# Reshaping an antibody Fv against CutA

The target is the divalent-cation tolerance protein CutA from Actinomycetes: MCDDVQPTAAEFVTVQTTVEDEPQAERLAAALLDAGLGACVQVSAVRSFYRWKGEVHDDPEQLLTVKTTAAAVPGIKELLTRDHPYEEPELIVQPILDGSPGYLGWVRENTIAPA

The starting heavy and light chains, each numbered sequentially: VH: EVQLQQSGAELVKPGASVKLSCTASGFRIIYDVIHWVKQRPEQGLEWIGRIVVGKGKTKYDPKFQGKATITADTSSNTAYLQLSSLTSEDTAVYYCARGQLLDYWGQGTTLTVSS VL: DIVLTQSQKFMSTSVGDRVSVTCKASQNIKRWLAWYQQKPGQSPKALIYSASSRLSGVPDRFTGSGSGTDFTLTISNVQSEDLAEYFCQQLKSQARTFGGGTKLEIK

A model of the two together, with the target as the first chain:
């Protein structure tokens, strides 16, 4: 049985990005909510290992997971380009394959509509 | 770079209406929030209201309900403030600003209500 | 409605001094408070967000403190260019109400 979902047709997505500390995460989360670019922004403490400018880093960071719609993604990209504190910020879009109808309806109601 | 360019000074008669404009460059207002702020001579800043442009949703300070109407035109990347039934109390500088934190402001528009 | 009160409307100080501008919220706004500076003839400029976090380019002599209902903007080693009006603003609700402002004069 094939359980494939068509990712290019997904109405709902999560968007992930990472910032340095809680004040930055709070500001970015509030900006996304205010603009209707996310219905919910979850903030998680993470420990990141990465290579940057030739060195390996081991840093605490804050991961933002945005519950939103595909229609909001261009605006999220603009906001992150403008307001994200990193030169090369993490920006990953992942499809939401399924969810409860009430929750996904709430996400739709709290994000911008397709242009 | 982000800029908000406001329309020029207005001299209007009591009882009239006026529509002030705020044109954005460097970002698309459909993905953002535009605020309007009033400042009378020798007085502080008064938040009038805001529009979540992608949702078309407005919120006003109760003092400005019935006085102010905030709209936006995404095709021209412009937000508007309409003020009705003008009195001398409406003589002020009016600012537009964008974002969750009002970190980008227009230059202000001086409105003078005089017979 | 959230009301912000800046009890001092006018303050006078000298270069090199330390001054504190206070802001009191009518209800708990956690750290959702910003400070703005407006120099004569200019648009307001954001200085502090989240009660204590400075925006890029803001000198470290500007410090924000407090949470809940009582907030303070402290300017240490005051400079002549700090002549301005200072406003607090709550960011907890979608209404972005301001405090009444505090005008700082430099002798």

All structures and binding effects here are computed estimates, and none has been tested experimentally.

## The heavy-chain loops and their light-chain neighbors

Q: Does heavy K57E weaken or strengthen predicted binding?

A: It strengthens it, so the change is kept. Neither lysine nor glutamate at this CDR-H2 position holds a steady contact with CutA, and nearby heavy Lys55 loses its hydrogen bond to the backbone of target Thr111. The contacts don't explain the gain.

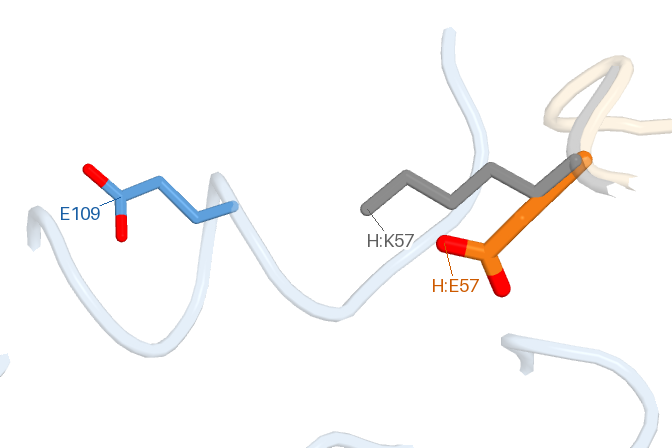
Heavy K57E near target Glu109, with the old side chain in gray, the new one in orange and target residues in blue. Throughout, dashed lines are the polar contacts of just the one model drawn; the text goes by what most predictions agree on, which may be fewer bonds.

Q: Where do heavy R28T, V52A and Q100Y together land relative to the best design so far?

A: Above it in the predictions, and all three carry forward. In CDR-H1, Thr28 replaces arginine's salt bridge to target Glu78 with a hydrogen bond and keeps the backbone one. Ala52 stops packing on target Ala35, while heavy Arg50 gains a salt bridge to target Asp34. In CDR-H3, Tyr100 covers target Ala30, Ala31 and Asp34, as glutamine did. A flat ring may suit those small alanines, but no single change can claim the credit.

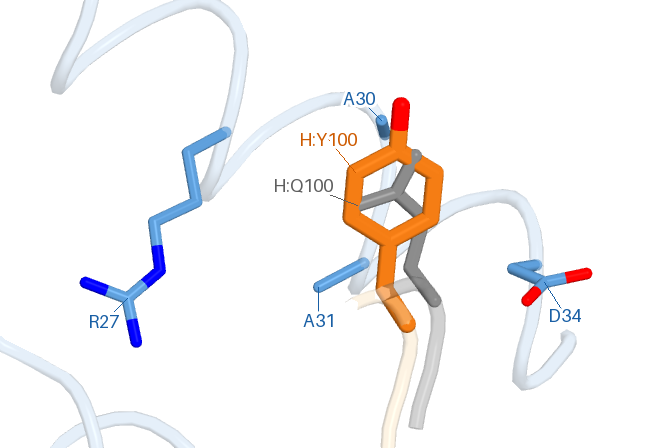
Heavy Q100Y with target Arg27, Ala30, Ala31 and Asp34.

Q: Real talk, is heavy Y31H with light S50R and R96T bad news for binding?

A: Yes, predicted binding suffers badly, and the set is dropped. Beforehand, heavy Tyr31 rests against target Leu37, Pro74, Gly75 and Ile112, light Ser50 grazes target Pro23 and Glu26, and light Arg96 pairs with target Asp34. The variant's placement is too uncertain to read new contacts or assign blame.

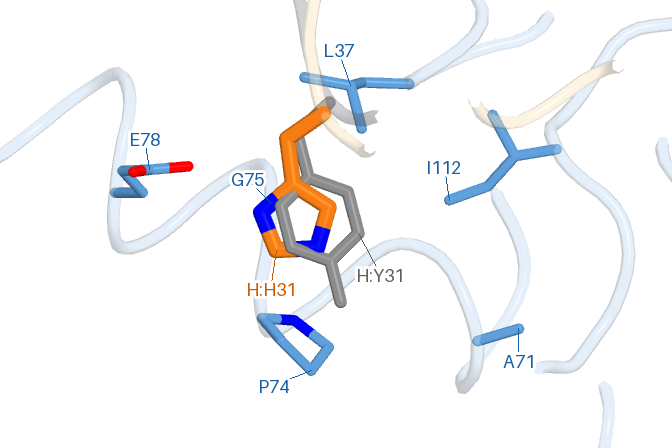
Heavy Y31H with target Leu37, Ala71, Pro74, Gly75, Glu78 and Ile112.

## Around target Glu78, Arg82 and Glu26

Q: Should I expect heavy F27Y to leave binding intact, or change it?

A: Expect it to stay about intact, and the change isn't kept. Both CDR-H1 rings only brush target Arg82. Heavy Ala52 settles against target Ala35, but heavy Thr28 loses its hydrogen bonds to target Glu78, and heavy Arg98 its salt bridge to target Asp83. Those links may be dispensable.

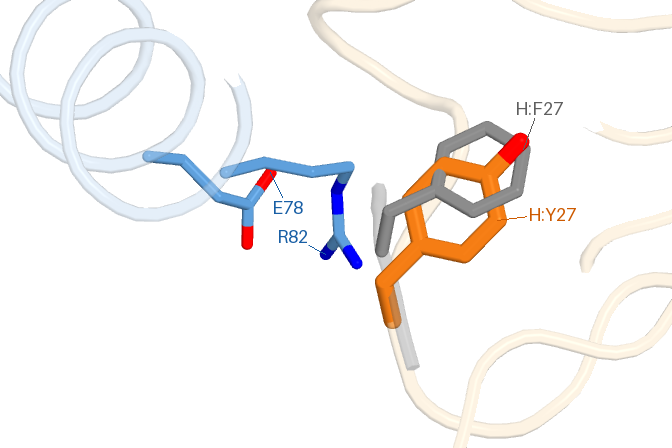
Heavy F27Y with target Glu78 and Arg82.

Q: Does heavy D32F with light S53A and L55I weaken or strengthen the modeled association?

A: Neither, so the best design so far stands. Heavy Asp32 only skims target Ala35 here, whereas phenylalanine packs against target Glu78 and Leu79. Old and new side chains at light 53 and 55, in CDR-L2, merely graze target Pro23 and Arg27, respectively. The extra packing brings no net gain in this combination.

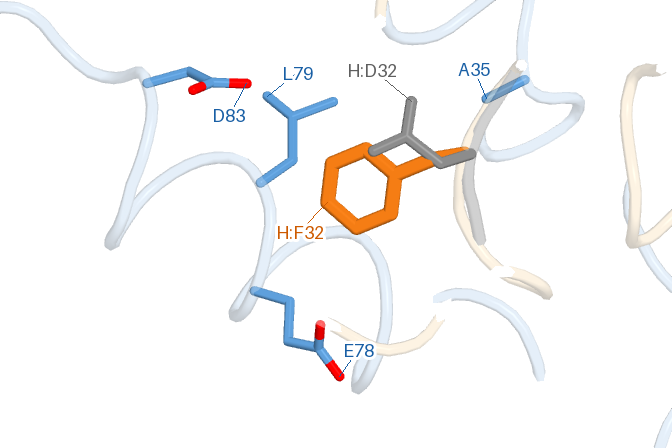
Heavy D32F with target Ala35, Glu78, Leu79 and Asp83.

Q: Where does light R31Y land against the best design so far?

A: On par in predicted binding, so arginine stays. This CDR-L1 position trades a salt bridge with target Glu26 for a hydrogen bond, plus packing on Glu26 and Pro23. Light Trp32 also gains a hydrogen bond to Glu26, while light Arg96 loses its salt bridge to target Asp34. The exchanges seem to cancel.

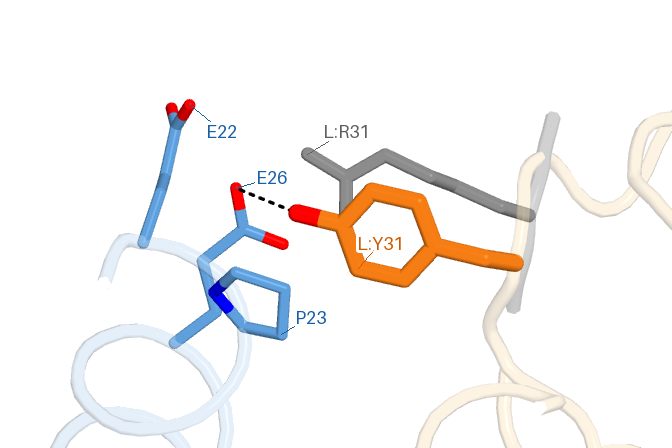
Light R31Y with target Glu22, Pro23 and Glu26.

Q: Is heavy I29F bad news for binding?

A: No, good news: predicted binding rises, and Phe29 is kept. Neither side chain steadily touches CutA, so the larger ring may act indirectly by reshaping CDR-H1 and its surroundings. Heavy Arg50 gains a hydrogen bond to the backbone of target Asp34, and heavy Ala52 packs on target Ala35. The gain comes despite lost salt bridges from heavy Arg98 to target Asp83 and from heavy Asp103 to target Arg27.

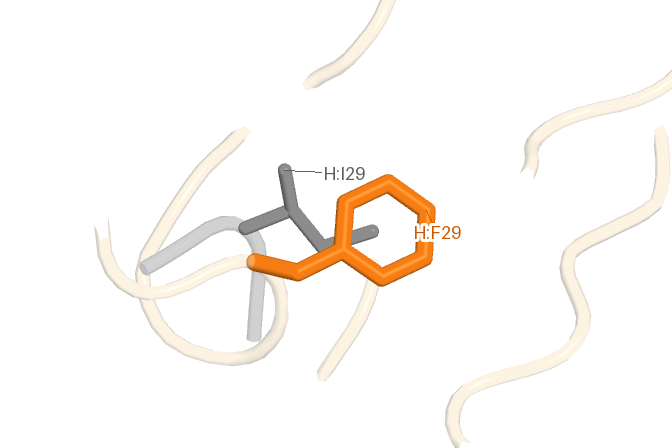
Heavy I29F, with no target residue close enough to draw.

Q: Should I expect heavy D32N to alter binding?

A: No, it is predicted to stay about the same, and aspartate remains. Asp32 now forms a salt bridge with target Arg82, while asparagine hydrogen-bonds to both Arg82 and Glu78. Because an amide can donate and accept hydrogen bonds, it may serve these oppositely charged neighbors as well as a charge does.

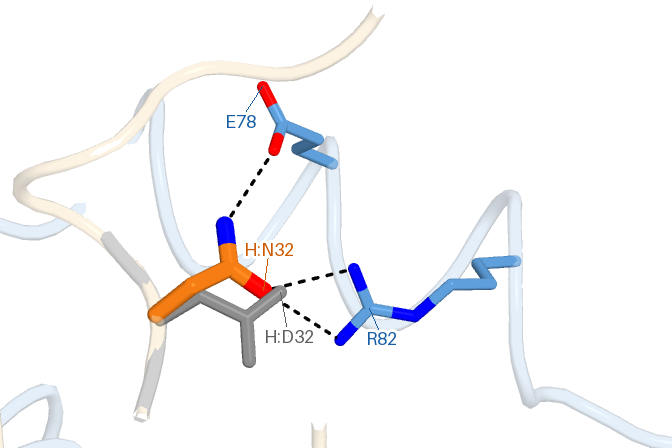
Heavy D32N with target Glu78 and Arg82.

## The patches at target Leu37 and Asp34

Q: Does heavy Y31S weaken or strengthen predicted binding?

A: It weakens it, so tyrosine stays. Its ring spans a largely nonpolar patch of target Leu37, Pro74, Gly75 and Ile112. Serine loses Pro74 and only brushes the others and Ala35, probably because it is too short to fill the space.

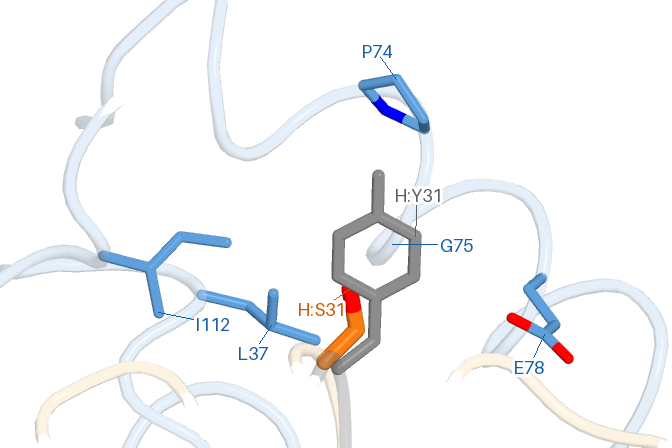
Heavy Y31S with target Leu37, Pro74, Gly75, Glu78 and Ile112.

Q: Where does heavy V33E land relative to the best design so far?

A: Below it in the predictions, and it is discarded. This CDR-H1 valine sits against target Asp34 and Ala35. Glutamate gives up Ala35 and puts a negative charge beside Asp34, where repulsion is a likely cost.

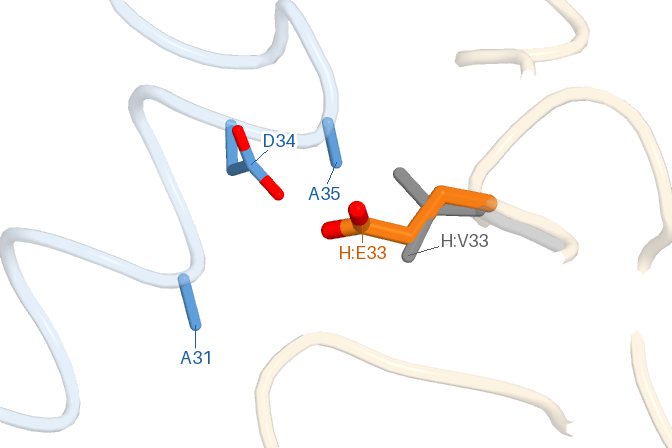
Heavy V33E with target Ala31, Asp34 and Ala35.

Q: Real talk, is heavy Y31M with light S53Y and R96N bad news?

A: Yes, modeled binding suffers, and none is kept. Methionine retains target Leu37, Gly75 and Ile112 but misses Pro74. Light Tyr53 goes well beyond serine's faint touch on target Pro23, packing on Asp21, Pro23 and Gln24 and hydrogen-bonding to Asp21. In CDR-L3, Asn96 loses arginine's now marginal contact with target Asp34. This step alone cannot separate their effects.

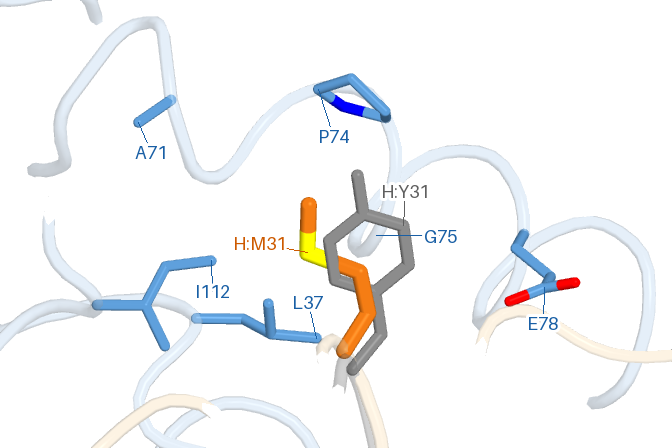
Heavy Y31M from the combined variant, with target Leu37, Ala71, Pro74, Gly75, Glu78 and Ile112.

Q: Should I expect heavy Y31M by itself to leave binding intact, or change it?

A: Expect a change for the worse, so Tyr31 remains. Methionine again reaches target Leu37, Gly75 and Ile112 without Pro74, and this change could account for the previous drop. Together with serine's result, it suggests that the patch prefers a broad ring to a small or flexible side chain.

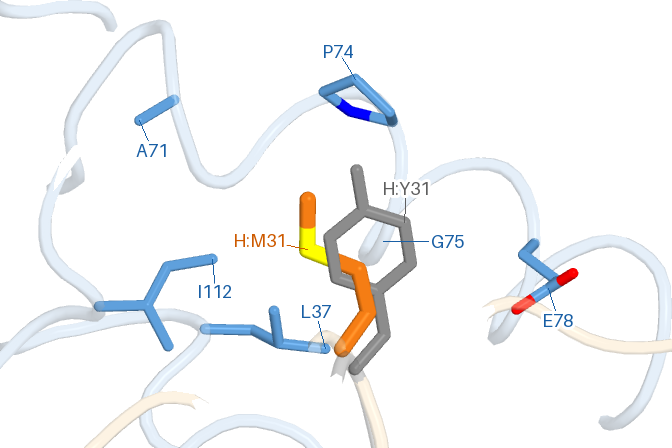
Heavy Y31M alone, with target Leu37, Ala71, Pro74, Gly75, Glu78 and Ile112.

## CDR-H3 and the helix bearing target Arg27

Q: Does heavy I30V and L101P with light S50R weaken or strengthen predicted binding?

A: It weakens it sharply, and the set is dropped. Heavy Val30 loses isoleucine's slight touch on target Ile112, and Pro101 gives up most of leucine's packing on target Arg27. Light Arg50 reaches further than serine, packing on target Pro23 and forming a salt bridge with Glu26. Heavy Tyr100 and Asp103 pick up Arg27, but heavy Arg50 loses its backbone bond to target Asp34, and packing on target Ala35 and Arg82 fades. Proline may distort CDR-H3, though light S50R also appeared in the earlier steep drop. Neither is tested alone.

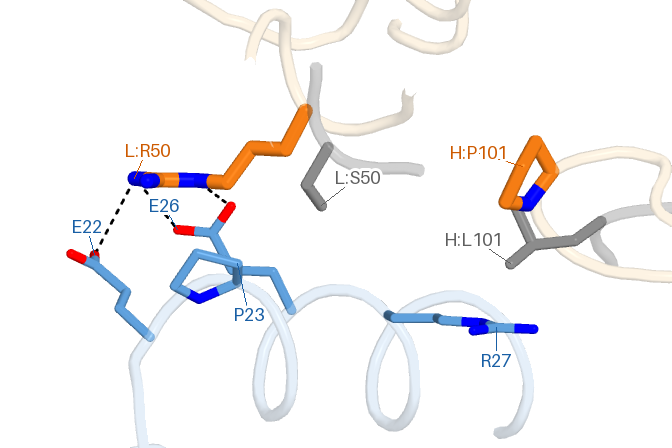
Light S50R and heavy L101P with target Glu22, Pro23, Glu26 and Arg27.

Q: Where do heavy Y31S, R98L and L101K land against the best design so far?

A: Far below it in the predictions, so none carries forward. Ser31 packs only on target Gly75, and Leu98 scarcely reaches target Arg82, which arginine leaned on despite their like charges. Lys101 gains a salt bridge to target Asp83 but replaces leucine's packing on target Arg27 with a nearby positive charge. Heavy Arg50 also loses its backbone bond to target Asp34, and light Trp32 leaves target Ala30. Y31S alone cost less, so the CDR-H3 changes probably add to the damage.

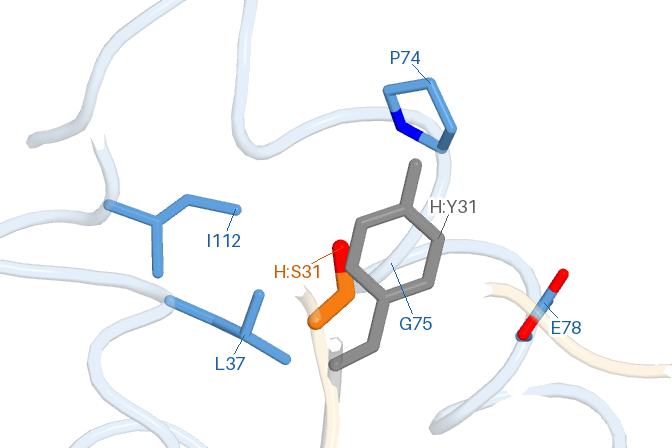
Heavy Y31S from the combined variant, with target Leu37, Pro74, Gly75, Glu78 and Ile112.

Q: Is heavy Y100D bad news for binding?

A: Yes, predicted binding falls, and tyrosine stays. Its ring covers target Ala30, Ala31 and Asp34, whereas aspartate packs only on Ala31 and brings its charge close to Asp34. Lost coverage and repulsion probably both contribute, echoing heavy V33E.

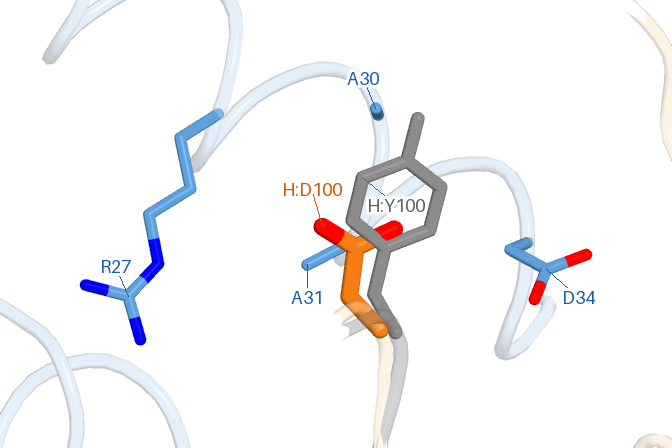
Heavy Y100D with target Arg27, Ala30, Ala31 and Asp34.

## What CutA asks of a binder

The best design overall carries heavy R28T, I29F, V52A, K57E and Q100Y with an unchanged light chain, and is predicted to bind far better than the start: VH: EVQLQQSGAELVKPGASVKLSCTASGFTFIYDVIHWVKQRPEQGLEWIGRIAVGKGETKYDPKFQGKATITADTSSNTAYLQLSSLTSEDTAVYYCARGYLLDYWGQGTTLTVSS VL: DIVLTQSQKFMSTSVGDRVSVTCKASQNIKRWLAWYQQKPGQSPKALIYSASSRLSGVPDRFTGSGSGTDFTLTISNVQSEDLAEYFCQQLKSQARTFGGGTKLEIK

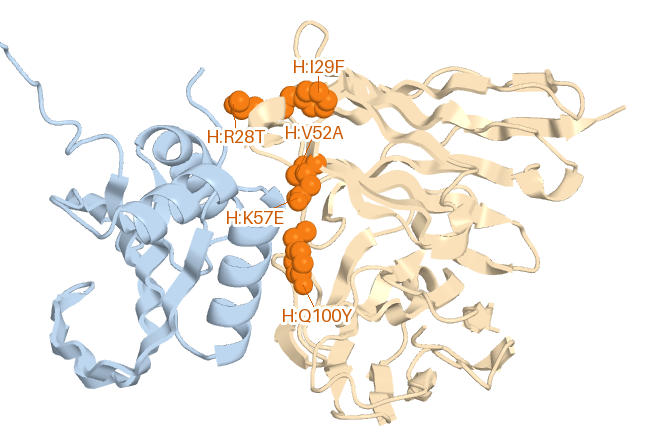
The final complex, with the target in pale blue, the binder in pale orange and the changed side chains as orange spheres.

The predictions favor tyrosine at heavy 31, spread across target Leu37, Pro74, Gly75 and Ile112. Around target Ala30, Ala31, Asp34 and Ala35, they favor uncharged packing from heavy Tyr100, Val33 and Ala52, with heavy Arg50 supplying the countercharge to Asp34. Heavy Phe29 and Glu57 are favored without steady contacts of their own.

Heavy Leu101 and light Tyr49 rest on target Arg27, light Trp32 on Ala30, and heavy Lys55 on the stretch from Glu109 to Ile112, though their individual worth is untested. Polar contacts near target Glu26, Glu78 and Arg82 look more negotiable, as light 31 and heavy 32 each accept a neutral hydrogen-bonding side chain.

The predictions disfavor acidic side chains beside target Asp34 and serine or methionine at heavy 31. They also argue against replacing heavy Arg98 or Leu101 or introducing light S50R, although that evidence comes only from combined changes.